Scientist: The surface our nanobody covers is a mostly helical patch on a winged helix DNA-binding protein from Comamonadaceae. It has a greasy centre of leucines, a phenylalanine and a methionine, with charged residues around it. Numbering runs straight along each chain.
Target: MTDSRDPAFRHLIASQINAASSALRRSQALRLRREFDLSEVEWRTILLIEFMQPVRLRDVAAESAADKAQISRIVTALVKRGLIVRQEYASDARSAFLSLSTSGKDLAARLSQLAAQYEAELRTELGQAGAELLLRTLAVVRDKAMHSALAEERLGATARR
Starting nanobody: QVQLVESGGGLVQAGGSLRLSCAASGRTYEINIMGWFRQAPGKEREIVGAINLVFDFMYYADSVRGRVTISRDYAQNTVYLQMNSLKPEDTAVYYCAAQDDSFSSGAGGVERFEYWGQGTQVTVSS
How does the starting design sit on that patch?

Colleague: In the model, the second binding loop (CDR2) does most of the work. The binder's Phe55 and Phe57 lie against the target's Trp43, Leu47, Leu48 and Phe51, and its Met58 rests on the target's Glu63. From the framework, Tyr74 and Ala75 make backbone hydrogen bonds to the target's Asp143. In CDR3, Ala107 pairs backbone to backbone with Phe51. All of this is computed, structures and outcomes alike; no binding has been measured, and any predicted effect may turn out to be mistaken.

Scientist: The first step pairs two CDR2 mutations, Ala50→Gly and Tyr59→Pro. What happens?

Colleague: The pair is predicted to be very harmful, so the parent sequence stays as it is. Tyr59 lies on the target's Phe51, and Ala50 comes only lightly near it. With both changed, the model finds no reliable placement, so there are no new contacts to read. Proline lacks tyrosine's aromatic ring, which may be part of the loss, but the two mutations are not separated.

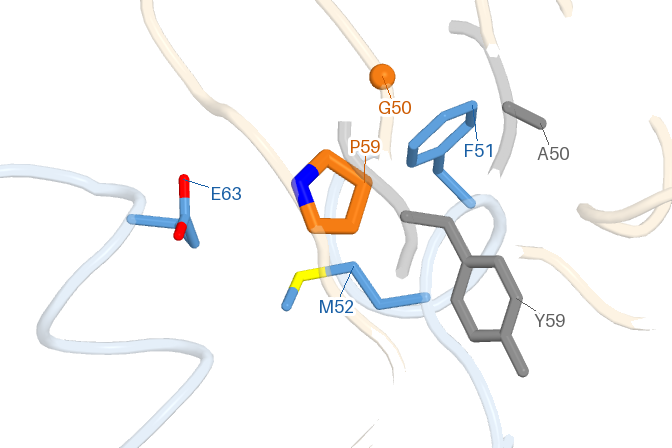
Close-up of Tyr59→Pro and Ala50→Gly near the target's Phe51, Met52 and Glu63, with the old side chains gray, the new ones orange and the target's residues blue. In every panel, a dashed line is a polar contact in that particular model; the text goes by what most predictions agree on, which may be fewer bonds.

Scientist: Next, still in CDR2, Asp56→Arg together with Phe57→Thr?

Colleague: Predicted affinity is far lower, and the parent sequence is kept. Phe57 covers the target's Leu47, Leu48 and Phe51, while Asp56 has no lasting contact at this stage. The model cannot place the variant dependably. Threonine is smaller and more polar than phenylalanine, so it probably suits that greasy patch poorly, though arginine's share is unknown.

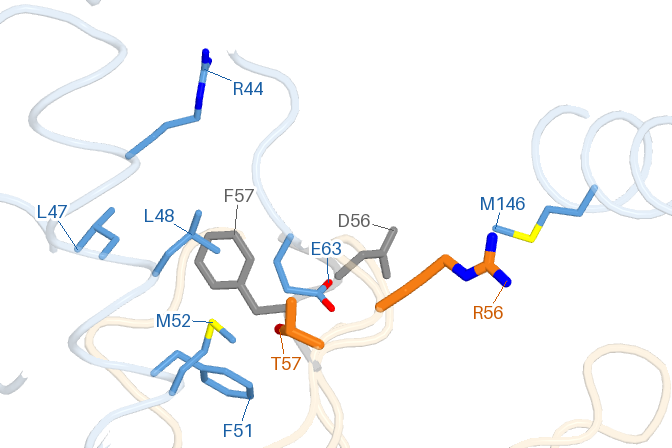
Close-up of Phe57→Thr and Asp56→Arg, with the target's Arg44, Leu47, Leu48, Phe51, Met52, Glu63 and Met146.

Scientist: And Ala50→Phe with Met58→Tyr?

Colleague: This step is expected to hurt badly, and the parent sequence does not change. Ala50 sits close to the target's Phe51, and Met58 touches Glu63. Again no trustworthy placement emerges. Phenylalanine is much bulkier than alanine and may not fit at position 50, but Tyr58 could equally be at fault.

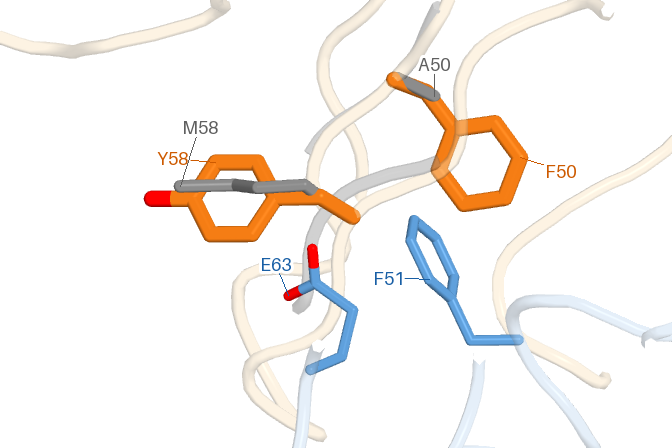
Close-up of Met58→Tyr and Ala50→Phe, the variant laid onto the earlier design's pose, with the target's Phe51 and Glu63.

Scientist: What about Tyr59→Trp in CDR2 with Gly106→Ser in CDR3?

Colleague: The pair is predicted to be harmless but no improvement, so it is not carried forward. Trp59 stays on the target's Phe51 and also reaches Met52, as a large aromatic plausibly can. Ser106 remains a light neighbour of Glu50 and Phe51, just as the glycine was. Elsewhere, Met58 loses its contact with Glu63.

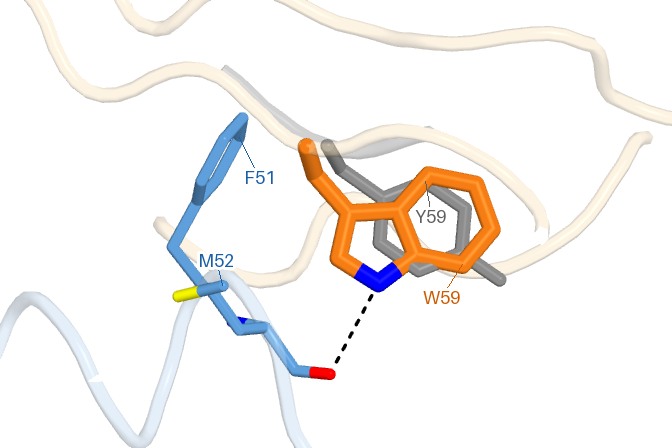
Close-up of Tyr59→Trp beside the target's Phe51 and Met52.

Scientist: Gly106→Ser comes back, now with Ser104→Leu, also in CDR3. Better or worse?

Colleague: It is predicted to bind worse, and the parent sequence stands. Ser104 only skims the target's Glu50, Ala108 and Ser112; Leu104 settles against Leu47 and Ser112. Meanwhile Tyr74 and Ala75 lose their backbone hydrogen bonds to Asp143. Those losses may outweigh the added greasy contact.

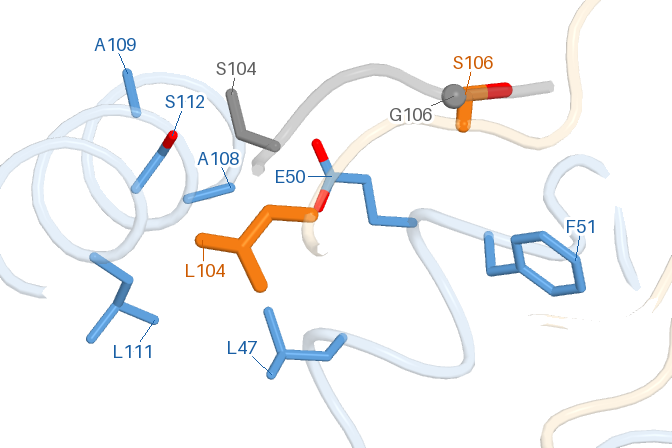
Close-up of Ser104→Leu and Gly106→Ser, with the target's Leu47, Glu50, Phe51, Ala108, Ala109, Leu111 and Ser112.

Scientist: Back in CDR2, Phe57→Trp and Met58→Leu?

Colleague: The pair is expected to help, and it becomes the new parent sequence. Trp57 keeps Leu47, Leu48 and Phe51 and adds Glu63, perhaps because its ring system is larger. Leu58 now makes a backbone hydrogen bond to Glu63. Around them, Tyr29 meets the target's Arg123, Ala50 meets Phe51 and Phe55 meets Arg44. The two mutations cannot be credited separately.

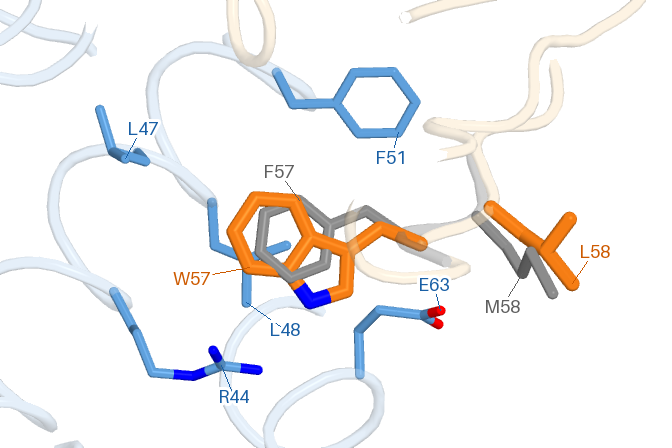
Close-up of Phe57→Trp and Met58→Leu, with the target's Arg44, Leu47, Leu48, Phe51 and Glu63.

Scientist: Now Trp57→Met, with Ser105→Arg in CDR3?

Colleague: This one is predicted to be severely harmful, so Trp57 and Ser105 remain. Trp57 spans Leu47, Leu48, Phe51 and Glu63, whereas Ser105 is only a loose neighbour of Glu50 and Phe51. The variant has no dependable modelled placement. Methionine is greasy but not aromatic, which may matter here; the arginine could also contribute.

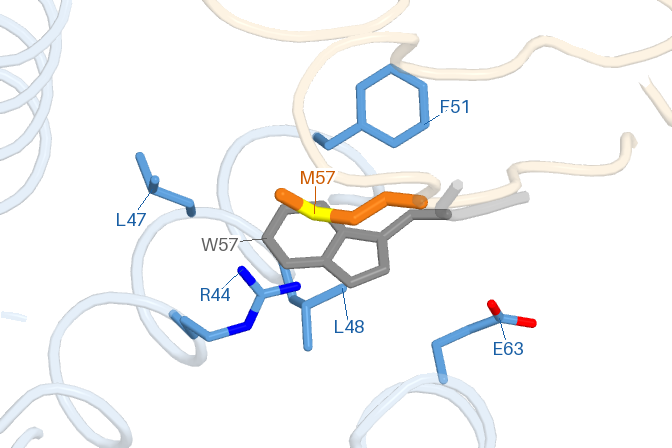
Close-up of Trp57→Met, with the target's Arg44, Leu47, Leu48, Phe51 and Glu63.

Scientist: Phe55→Val in CDR2 and Ser105→Ile in CDR3?

Colleague: Predicted affinity is lower, and neither is kept. Phe55 touches the target's Trp43, Arg44 and Leu47; the smaller valine holds none of them, a likely reason for the drop. Ile105 does gain Phe51. The binder also shifts, with Arg27 forming a salt bridge to Glu132 and Tyr59 reaching Met52, while Tyr29 loses Arg123 and Tyr74 loses Ala139.

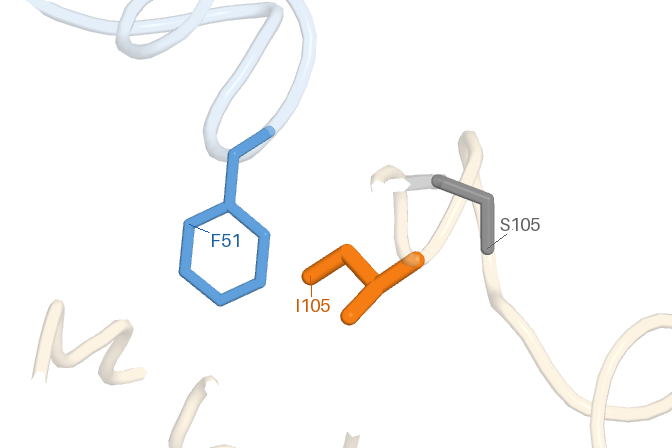
Close-up of Ser105→Ile, the old binder laid onto the new pose, with the target's Phe51.

Scientist: Phe103→Lys in CDR3, with Gly106→Ser once more?

Colleague: It is predicted to bind better, and both mutations join the parent sequence. That is surprising from the contacts: Phe103 rests on the target's Leu47, Ser112 and Ala115, and Lys103 keeps no steady contact at all. Ser106 stays a light neighbour of Glu50 and Phe51, now near Gln53 too, and Leu53 gains a backbone hydrogen bond to Arg142. These changes do not clearly account for the gain.

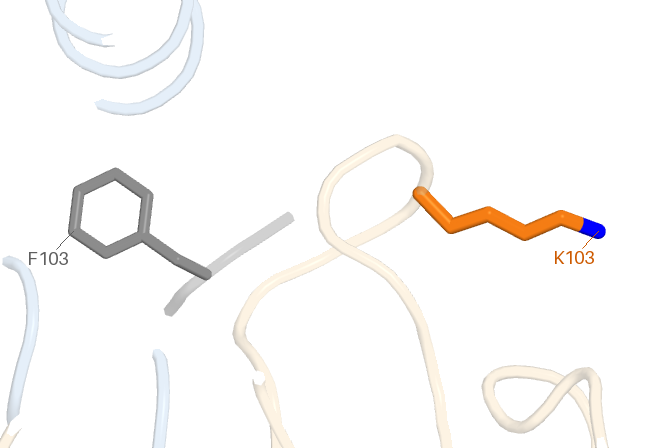
Close-up of Phe103→Lys, the old binder laid onto the new pose, with no target residue close enough to be drawn.

Scientist: Ile51→Phe and Asp56→Gln, both in CDR2?

Colleague: The pair is expected to hurt a great deal, and the parent sequence is retained. By now Asp56 forms a salt bridge with the target's Arg142, while Ile51 makes only slight contact with Phe51. The model gives no firm placement for the variant. Glutamine is uncharged and cannot replace that salt bridge, a plausible cause, though Phe51 on the binder may add to the harm.

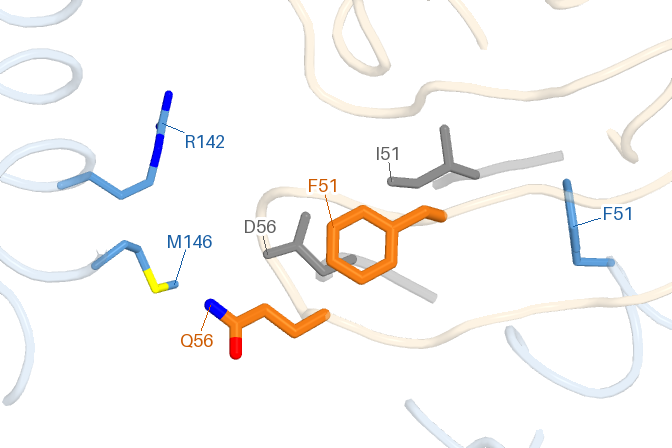
Close-up of Asp56→Gln and Ile51→Phe, with the target's Phe51, Arg142 and Met146.

Scientist: Two CDR3 mutations next, Ser105→Gly and Gly108→Gln?

Colleague: Together they are predicted to be helpful, and they enter the parent sequence. Gly105 keeps the same loose proximity to Glu50 and Phe51. Gly108 has no lasting contact, but the side chain of Gln108 hydrogen-bonds to the backbone of Met52 and Gln53. Those new polar contacts may explain the gain, even though Leu53 loses its backbone hydrogen bond to Arg142.

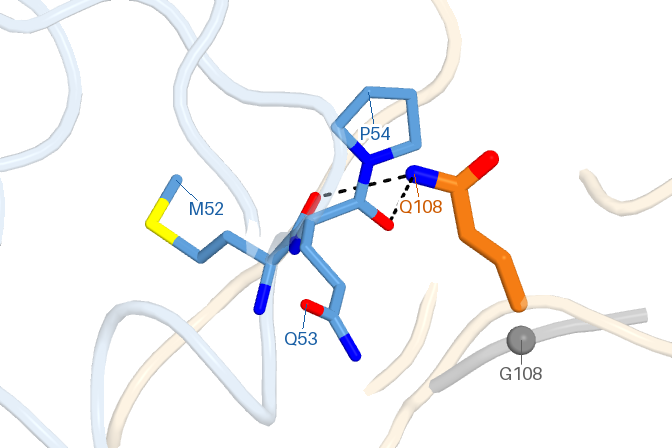
Close-up of Gly108→Gln, with the target's Met52, Gln53 and Pro54.

Scientist: Glu30→Ile in CDR1 with Asn52→His in CDR2?

Colleague: Predicted affinity is about unchanged, so the parent sequence stays. Position 30 has no steady target contact before or after. His52 lies on Phe51 as Asn52 does, which fits a neutral result. Tyr59 loses Met52 and Ala75 loses Val140, with no clear penalty.

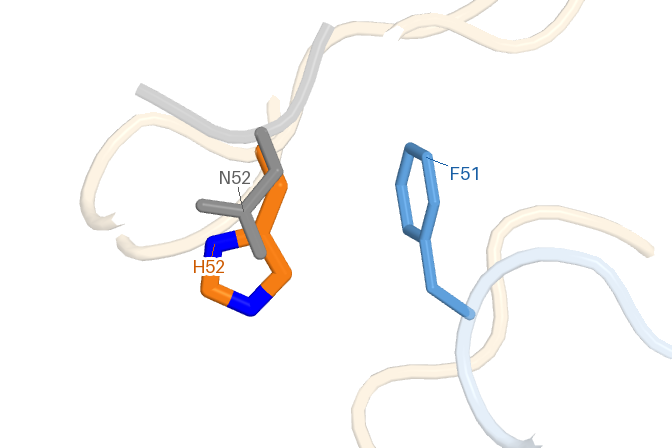
Close-up of Asn52→His beside the target's Phe51.

Scientist: Ala50→Phe returns, this time with Trp57→Gly?

Colleague: It is predicted to bind much worse, and it is dropped. Phe50 covers the target's Phe51 and Met52, yet Gly57 is left only near Glu63, where Trp57 also holds Arg44, Leu47, Leu48 and Phe51. Glycine has no side chain to fill that space, a likely part of the problem. The binder shifts as well, and Phe55 loses Trp43 and Arg44.

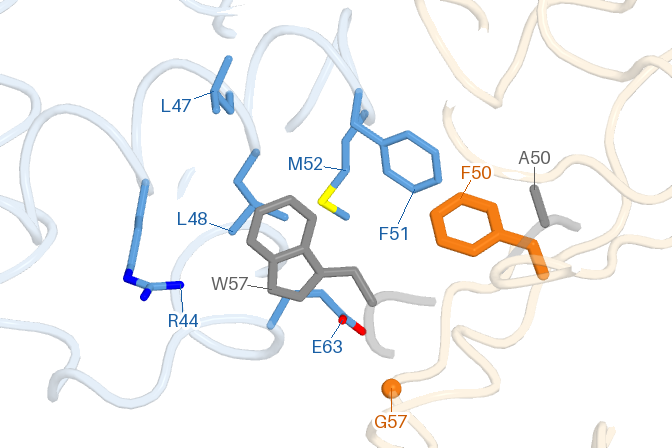
Close-up of Trp57→Gly and Ala50→Phe, with the target's Arg44, Leu47, Leu48, Phe51, Met52 and Glu63.

Scientist: Trp57→Phe, with Arg112→Lys in CDR3?

Colleague: The pair is predicted to be neutral, so the parent sequence holds. Phe57 keeps Leu47, Leu48 and Phe51 but gives up Arg44 and Glu63. It is still aromatic, which may be why little is lost. Position 112 has no steady contact either way. Tyr74 loses its backbone hydrogen bond to Asp143.

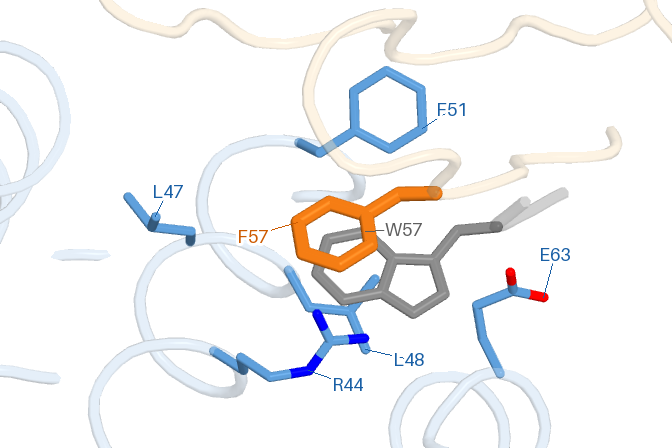
Close-up of Trp57→Phe, with the target's Arg44, Leu47, Leu48, Phe51 and Glu63.

Scientist: And Trp57→Val with Ser104→His in CDR3?

Colleague: This is expected to hurt strongly, and the parent sequence is unchanged. Val57 still touches Leu48, Phe51 and Glu63 but loses Arg44 and Leu47, plausibly because it is smaller. His104 only grazes Glu50 and Ser112. Tyr74 also loses its hydrogen bond to Arg142, so the blame cannot be pinned on one mutation.

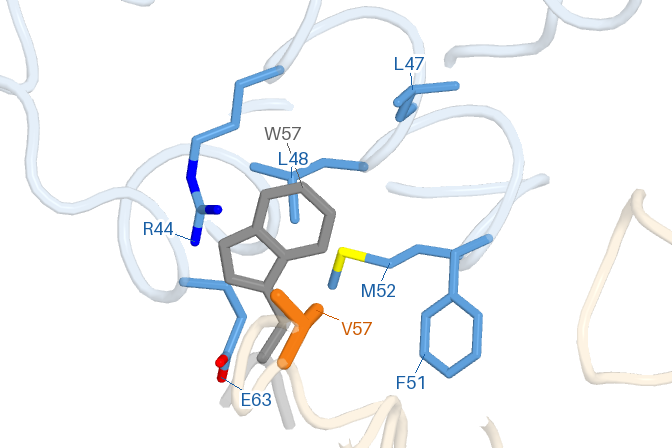
Close-up of Trp57→Val, with the target's Arg44, Leu47, Leu48, Phe51, Met52 and Glu63.

Scientist: Which design comes out best overall, and what separates it from the start?

Colleague: The best is the parent sequence set by Ser105→Gly and Gly108→Gln. It also carries Phe57→Trp, Met58→Leu, Phe103→Lys and Gly106→Ser, and its predicted affinity is far higher than the starting design's.
Final nanobody: QVQLVESGGGLVQAGGSLRLSCAASGRTYEINIMGWFRQAPGKEREIVGAINLVFDWLYYADSVRGRVTISRDYAQNTVYLQMNSLKPEDTAVYYCAAQDDSKSGSAQGVERFEYWGQGTQVTVSS

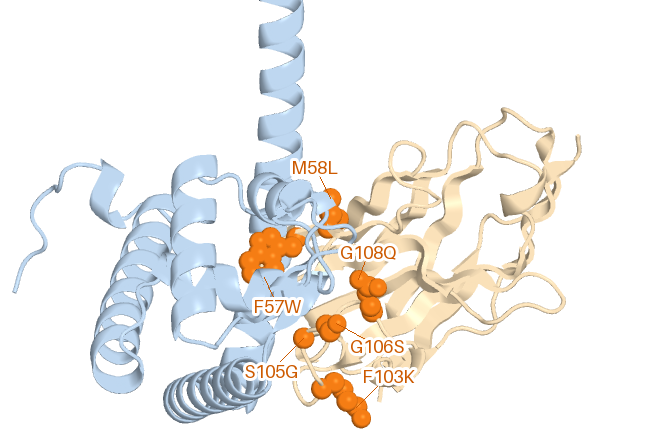
The whole final complex, with the target pale blue, the binder pale orange and the side chains that differ from the start shown as orange spheres.

Scientist: So what does this target want from a binder?

Colleague: The predictions favor a large aromatic at binder position 57, over the target's Leu47, Leu48 and Phe51. Tryptophan and phenylalanine both do well there, while threonine, methionine, glycine and valine all appear in strongly harmful pairs. Phenylalanine at 55 and an aromatic at 59 extend that greasy contact.

Scientist: And the polar and charged parts?

Colleague: Keep Asp56, which can pair with the target's Arg142; arginine and glutamine there both come in strongly harmful pairs. Gln108 looks useful for its hydrogen bonds to the target's backbone, and Ser106 makes one to Glu50 in the final model. Tyr74 and Ala75 are never mutated, but their contacts around Asp143 suggest leaving them alone.

Scientist: What should we avoid?

Colleague: Avoid bulk at position 50, where alanine is the safest choice, and small or non-aromatic residues at 57. At 104, keep serine, since leucine and histidine both sit in harmful pairs. At 105, glycine or serine looks safer than arginine or isoleucine. Position 103 does not need a greasy side chain, as lysine is accepted there. Most of these lessons come from paired mutations, so testing each one singly is the natural way to firm them up.